Interviewer: The target is the biotin carboxyl carrier protein subunit of acetyl-CoA carboxylase from an unclassified Bradyrhizobium: MNKQLYARLDGLLYDVCVKAGQKVQTGEVLYVIEAAKSQLSVKAPYSGTISQVRRGAGETLSATDVVMELDAEDAAA

The starting antibody Fv, with heavy (HC) and light (LC) chains each numbered sequentially, is: VH: DVQLQESGPSLVKPSQTLSLTCSVTGDTSKVKAVSWIRKFPGNRLEYMGYVTQTGKTFYNPSLKSRISITRDTSKNQYYLDLNSVTTEDTATYYCANRNMEYWGQGTLVTVSA VL: DIVLTQSPATLSVTPGNSVSLSCRASQSVDSFLHWYQQKSHESPRLLIKAASKLLSGIPSRFSGSGSGTDFTLSINSVETEDFGMYFCQQYSSTNYTFGGGTKLEIK

The predicted pose of the binder on its target:
């Protein structure tokens, strides 16, 4: 099941820790956002495969921007 | 792959402005912002700041009155200007992408009368 | 500024032995800490990001651990190509800072 992962706050995309096609587990850090002079890690809400990475490190984000998409293996649970 | 390369003068006189260019080639989509870092004699590294492709900047407070980091996105070039240099600004200067995964080879700049 | 203190300043080791390099932060940086290697006449090379994430292409003998204020870079069975400088760097605040480095040299 495909899930869109949003920035959730305005900031700068500091790092993208995964790439398209990569399998991830729940809780794995996917990307890091710099906001208000500090860093926030965004973690995988489900296990699955990263289907698309839409943004790259260094991009300015608004809270509603989709950063990447996750094809979740266990989203129905 | 992506390559970053610093260019500019290797010798600058005190009180002048140190000006360097970072050229980004290859897979330029991997570089959305450029950081500048310098390494002093004695292996001390100092983060100088960054500029994004949209023009957002951060400058190290210790340099804020002297530093300007700019870019020309059509050329994939990023620029460092450091005003009013002294011999204490002698260092190897590096450019890198925002998360400092990709680094240029570095360029030594000596500040000497 | 967040001060990173690396110890020891110099570490002499015979190839084949294992080592641990320390980085201590003056305040918590959570897991926002990178490790770099820099050999003579080369640019820094990112080895480990986010305290423990080994970059692709870095030998598995390298590992990182720690969070908060105390961090360790470990090298199992040091090889001759591993000698050089190692730096930690925090990115918890936008004003990034580096440790003073540990020189890994042949005993």
């Amino acid at each position: 099941m495909n899930k869109q992962l949003y920035a959730r706050l305005d900031g700068l995309l500091y790092d993208v820790c995964v790439k398209a096609g990569q399998k991830v587990q729940t809780g794995e850090v996917l990307y890091v956002i710099e906001a208000a002079k500090s860093q926030l890690s965004v973690k995988a809400p489900y296990s699955g495969t990263i289907s698309q990475v839409r943004r790259g490190a260094g991009e300015t984000l608004s809270a509603t921007d989709v950063v990447m998409e996750l094809d979740a293996e266990d989203a129905a649970a | 792959d992506v390559q970053l390369q610093e260019s500019g003068p290797s010798l600058v006189k005190p009180s002048q402005t140190l000006s360097l260019t970072c050229s980004v080639t290859g897979d330029t989509s991997k570089v959305k912002a450029v950081s500048w870092i310098r390494k002093f004699p004695g292996n001390r590294l100092e983060y100088m700041g960054y500029v994004t492709q949209t023009g957002k900047t951060f400058y190290n407070p210790s340099l804020k009155s002297r530093i300007s980091i700019t870019r020309d996105t059509s050329k994939n070039q990023y620029y460092l200007d450091l005003n009013s240099v002294t011999t204490e600004d002698t260092a190897t200067y590096y450019c890198a992408n925002r998360n400092m995964e990709y680094w240029g080879q570095g360029t030594l700049v000596t500040v000497s009368a | 500024d967040i001060v990173l203190t690396q110890s020891p300043a110099t570490l002499s080791v015979t190839p084949g032995n294992s080592v641990s390099l320390s980085c201590r932060a003056s305040q918590s940086v959570d897991s926002f800490l990178h490790w770099y290697q820099q050999k003579s006449h080369e640019s820094p090379r990112l080895l480990i990001k986010a305290a423990s994430k080994l970059l692709s292409g870095i030998p598995s003998r390298f590992s990182g651990s720690g969070s908060g204020t105390d961090f360790t870079l470990s090298i199992n069975s040091v090889e001759t190509e591993d000698f050089g400088m190692y730096f930690c760097q925090q990115y918890s605040s936008t004003n990034y800072t580096f440790g003073g480095g540990t020189k890994l040299e042949i005993k």

Designer: Structures and binding changes alike are computed predictions, not lab measurements.

Interviewer: Should HC Y50W be considered a gain-of-binding candidate?

Designer: No, its predicted effect is neutral, so the tyrosine stays. Tryptophan still rests against target L12 but gives up the hydrogen bond to target E34, and HC T52 leaves target L12. A large ring may matter more at this CDR-H2 position than the bond.

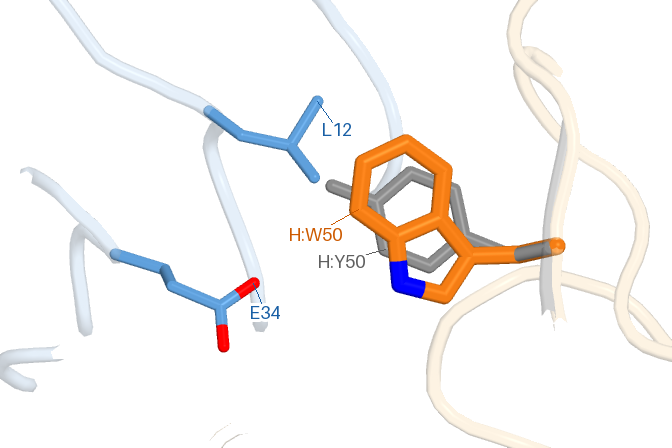
HC Y50W, with the old side chain gray, the new one orange, and target L12 and E34 blue. The close-ups each come from a single predicted structure, whose polar contacts are dashed; the text counts only contacts that most of the models share.

Interviewer: I'm deciding whether to order LC Y91N. Does it bind better or worse than the starting design?

Designer: Neither; it's predicted to be about the same and isn't kept. In CDR-L3, asparagine preserves contact with target Y14 and the backbone hydrogen bond to target Q39, though not the packing against that glutamine. Elsewhere, LC H34 and HC Y50 lose hydrogen bonds while LC K53 gains one.

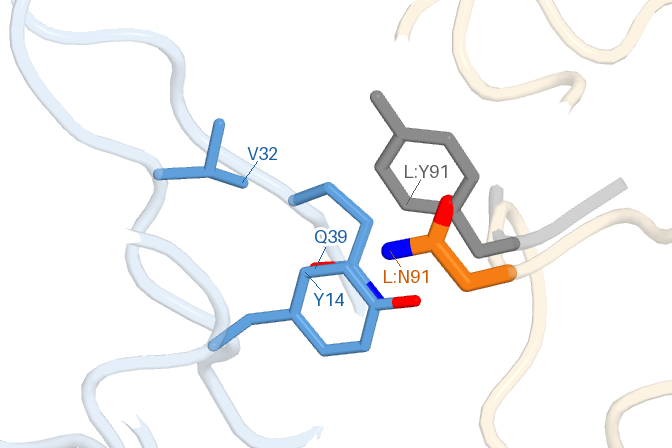
LC Y91N with target Y14, V32 and Q39.

Interviewer: Rate HC T54P/LC S92K as a modification to binding.

Designer: Beneficial, by prediction, and both changes carry forward. HC position 54 only grazes target T60 either way. LC position 92 goes from a glancing contact to backbone hydrogen bonds with target Q39, and HC K32 gains a salt bridge to target E59. Backbone pairing may secure CDR-L3 against the target strand, but neither change can take sole credit.

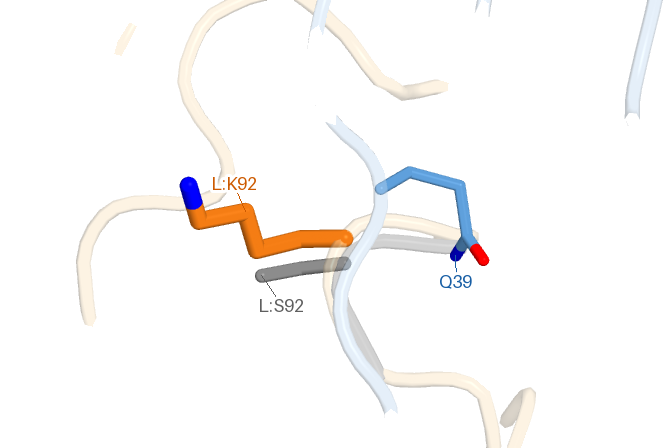
LC S92K with target Q39.

Interviewer: Does HC K32N improve binding, or is it a liability?

Designer: It's a predicted liability. Asparagine in CDR-H1 bonds to the backbone of target A57 but forfeits the salt bridge to target E59. A positive charge probably suits that acidic neighbor better.

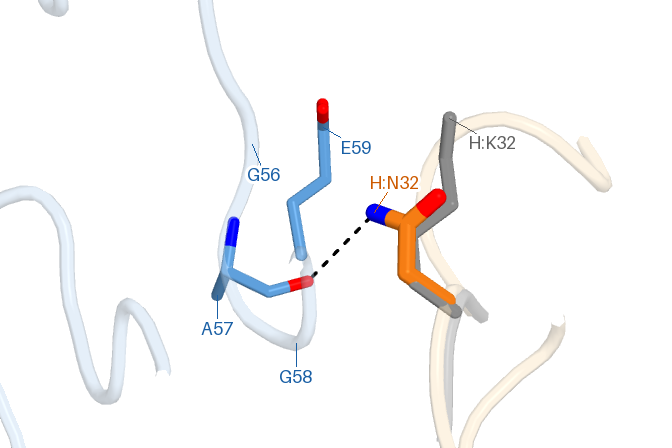
HC K32N with target A57, G58 and E59.

Interviewer: Would HC Y50H/HC P54T count as a gain in binding?

Designer: No, it's expected to lose binding. HC Y50 touches target L12 and E34, whereas the smaller histidine finds no stable contact. The restored threonine settles against target T60, and LC K92 loses its backbone pairing with target Q39. I suspect the histidine, but the changes come together.

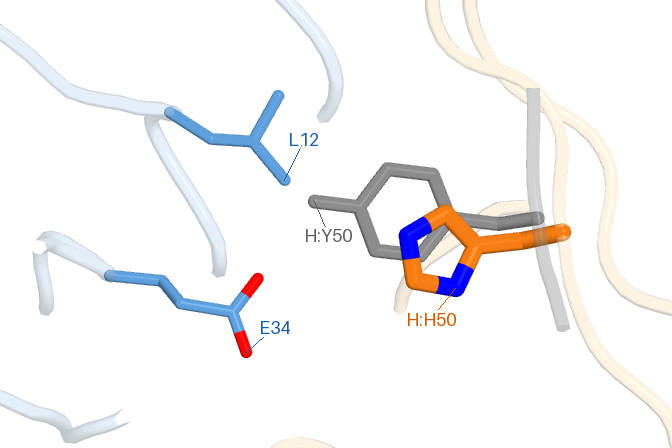
HC Y50H with target L12 and E34.

Interviewer: Does LC S93Y bind better or worse than the best design so far?

Designer: Better; predicted binding improves, and the change is kept. Serine only skims target K37 and Q39, while tyrosine lies against target S38. The larger side chain plausibly covers surface that serine cannot reach.

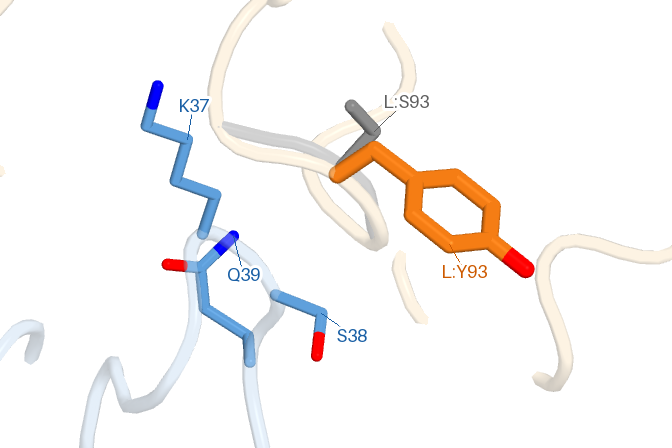
LC S93Y with target K37, S38 and Q39.

Interviewer: How do you rate LC H34R/LC Y91L?

Designer: Very harmful, according to the prediction. Both original residues engage target Y14, histidine by a hydrogen bond and tyrosine by packing. The candidate can't be placed reliably on the target, so there are no new contacts to explain the loss.

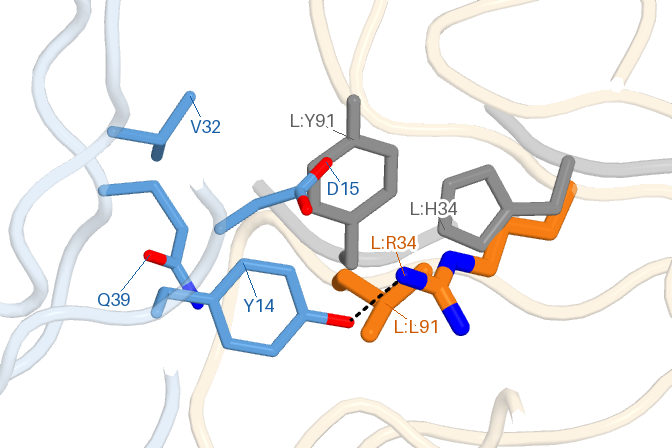
LC H34R/LC Y91L with target Y14, D15, V32 and Q39.

Interviewer: Is HC R98Y an improvement or a liability?

Designer: It greatly improves predicted binding and carries forward. This CDR-H3 residue trades its salt bridge to target E34 for a hydrogen bond, still touching target L12, Y14 and G58. New hydrogen bonds also join HC N99 to the target Y14 backbone and LC Y96 to target Q39. Tyrosine may fit this partly nonpolar patch better while still satisfying the glutamate.

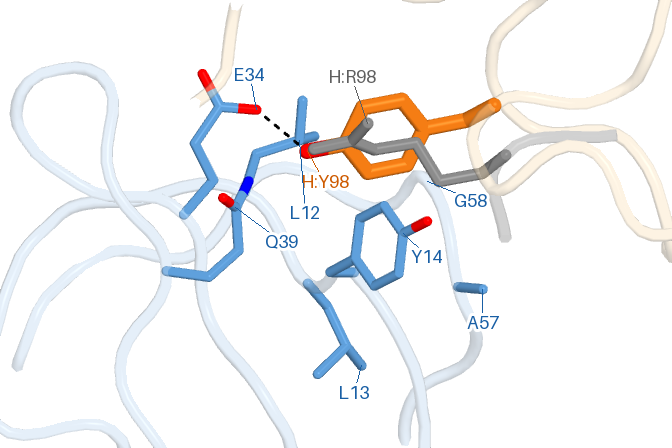
HC R98Y with target L12, Y14, E34 and G58.

Interviewer: Should HC Y98T/LC K92H be considered a gain-of-binding candidate?

Designer: No, modelled binding falls. Threonine keeps target Y14 and G58 but misses target L12 and E34. Histidine retains the backbone pairing with target Q39 but drops lysine's additional bond to it. Either loss could contribute.

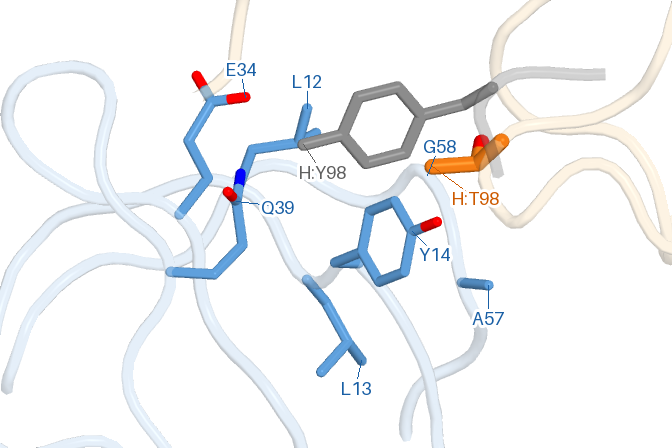
HC Y98T with target L12, Y14, E34, A57 and G58.

Interviewer: If I order LC Y93W, should I expect better or worse binding?

Designer: Neither; expect about the same, so tyrosine stays. Both rings sit against target S38, and the extra bulk seems to add nothing.

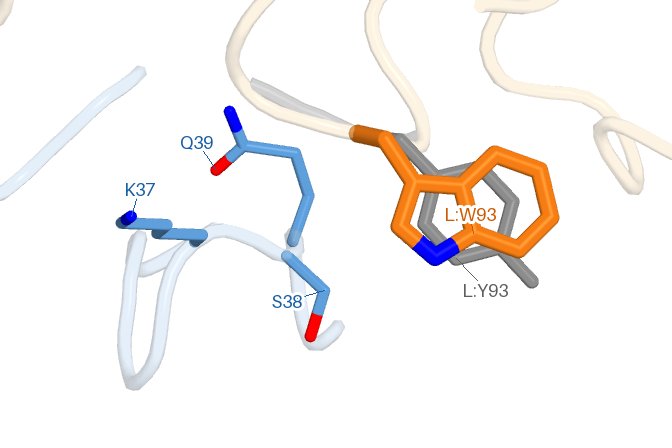
LC Y93W with target K37, S38 and Q39.

Interviewer: Rate HC A33H/HC N99S for its effect on binding.

Designer: Very harmful, the prediction says. Where alanine hardly reaches target G58, histidine bonds to its backbone and also contacts target E59. Serine stays against target Y14 but loses asparagine's bond to its backbone. That loss may outweigh the additions, though the two changes aren't separated.

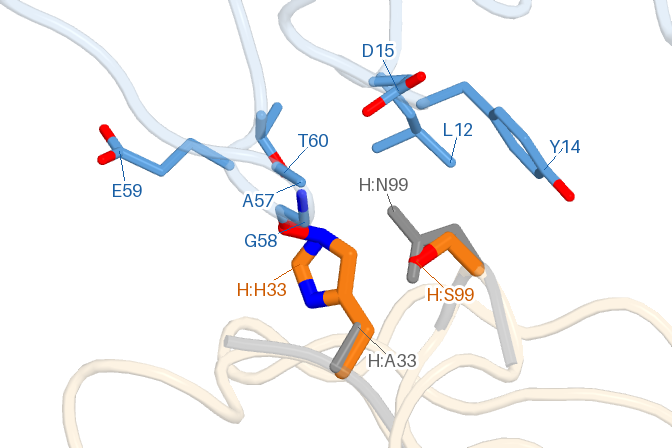
HC A33H/HC N99S with target Y14, D15, G58 and E59.

Interviewer: Does LC Y91L alone improve binding, or is it a liability?

Designer: It's a liability for computed binding. Leucine still meets target Y14 and adds a backbone bond to target Q39, but LC Y96 loses contact with target Y14. Since asparagine is tolerated in the starting design, the trouble may be leucine's shape rather than the missing ring.

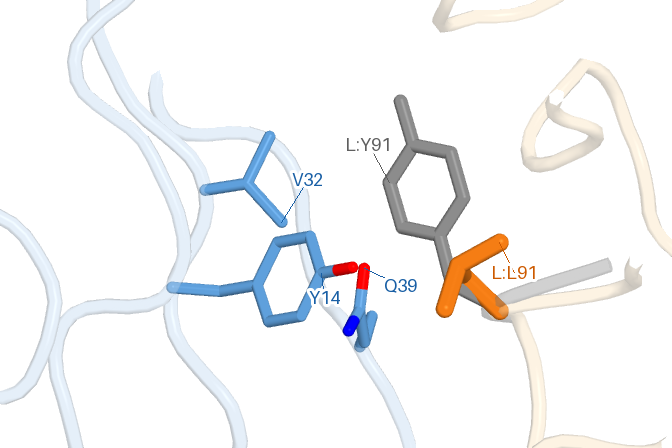
LC Y91L with target Y14, V32 and Q39.

Interviewer: Is HC Y50L a gain-of-binding change?

Designer: No, it's predicted to lose binding. Leucine only brushes target L12, and both this position and HC Y98 lose their hydrogen bonds to target E34. Alongside tryptophan and histidine, this suggests that the site needs a large ring's reach.

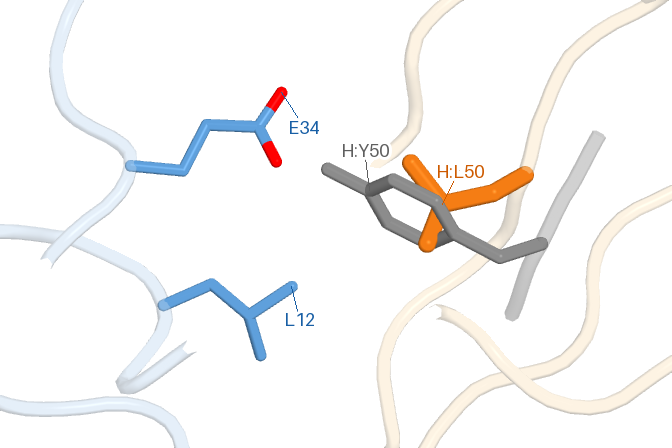
HC Y50L with target L12 and E34.

Interviewer: I'm considering LC F32I. Is it better or worse than the best design so far?

Designer: Far worse; predicted binding drops sharply. The CDR-L1 phenylalanine lies across target V32 and Q39, while isoleucine merely grazes target Q39 and S41. LC T94 also loses a bond to the target K37 backbone. Being hydrophobic apparently isn't enough here.

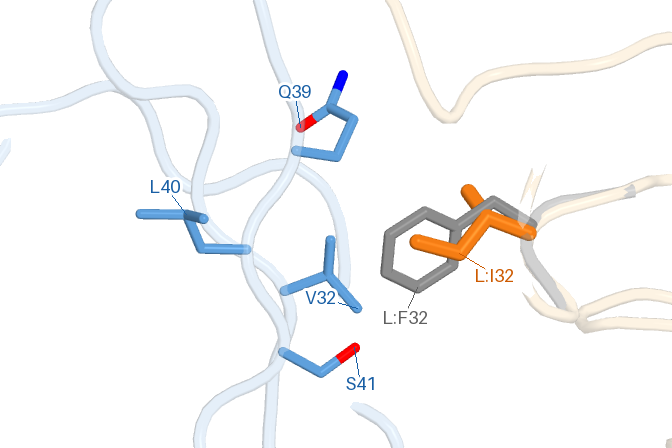
LC F32I with target V32, Q39 and S41.

Interviewer: How would you rate LC F32N?

Designer: Harmful, as modelled, though less so than isoleucine. Asparagine likewise leaves target V32 and scarcely reaches target Q39 and S41. New packing of HC Y98 against target L13 and LC Y96 against target Q39 may soften the loss.

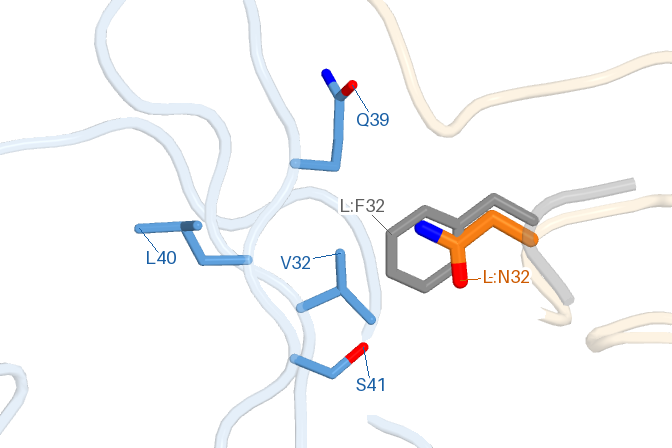
LC F32N with target V32, Q39 and S41.

Interviewer: Does LC F32V help binding, or is it a liability?

Designer: It's a large predicted liability. Valine also gives up the ring's packing. LC Y91 picks up target V32 and LC K53 forms a salt bridge with target E28, yet these apparently can't replace a broad, flat side chain.

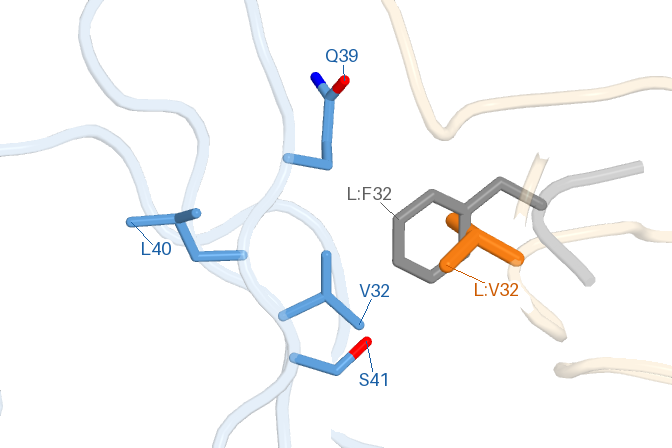
LC F32V with target V32, Q39 and S41.

Interviewer: Should HC Y98R/LC Y91W be considered a gain?

Designer: No, it loses a great deal of predicted binding. Arginine regains the salt bridge to target E34 but leaves target L12 and G58, while tryptophan adds target V32 and Q39 to its contact with target Y14. Undoing HC R98Y probably costs much, but tryptophan's own effect is unresolved.

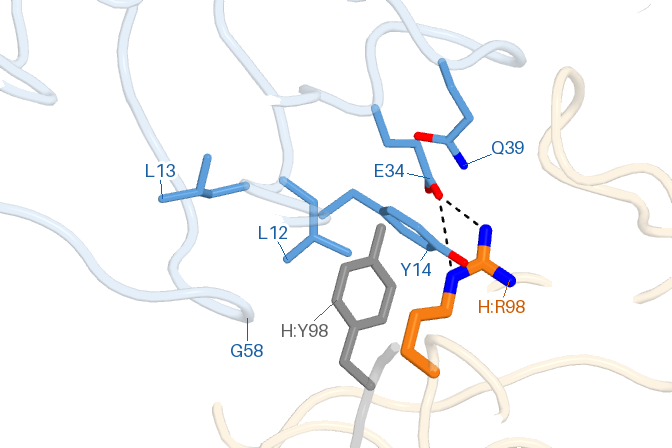
HC Y98R with target L12, Y14, E34 and G58.

Interviewer: Which design is best overall?

Designer: The one carrying HC T54P/HC R98Y/LC S92K/LC S93Y. Its interface is modelled with confidence, and it's predicted to bind far better than the start: VH: DVQLQESGPSLVKPSQTLSLTCSVTGDTSKVKAVSWIRKFPGNRLEYMGYVTQPGKTFYNPSLKSRISITRDTSKNQYYLDLNSVTTEDTATYYCANYNMEYWGQGTLVTVSA VL: DIVLTQSPATLSVTPGNSVSLSCRASQSVDSFLHWYQQKSHESPRLLIKAASKLLSGIPSRFSGSGSGTDFTLSINSVETEDFGMYFCQQYKYTNYTFGGGTKLEIK

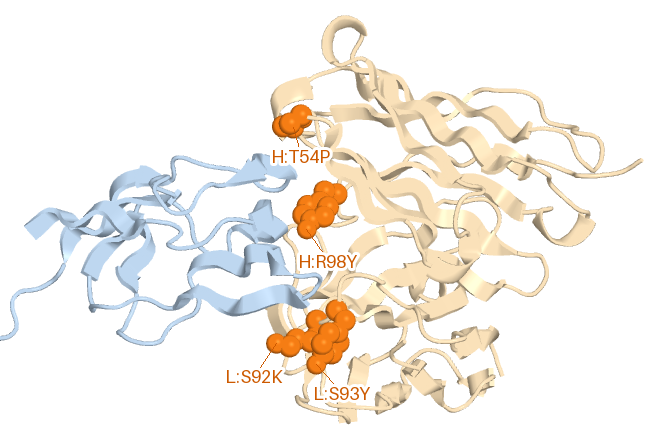
The final complex, with the target pale blue, the binder pale orange, and side chains that differ from the start as orange spheres.

Interviewer: What does this target want from a binder?

Designer: The predictions favor aromatic side chains over its strands. Around target L12, Y14 and E34, that means tyrosine at HC 98 and a large ring at HC 50, supported by LC Y91 and by hydrogen bonds from HC N99, LC H34, LC T94 and LC Y96. They also favor LC F32 over target V32 and Q39, and a ring at LC 93 against target S38.

Lysine suits HC 32, near target E59, and LC K49 pairs with target D15. LC K92, whose backbone pairs with target Q39, is favored jointly with HC P54. The predictions argue against smaller side chains at LC 32 or HC 50, leucine at LC 91, and giving up HC Y98 for a salt bridge.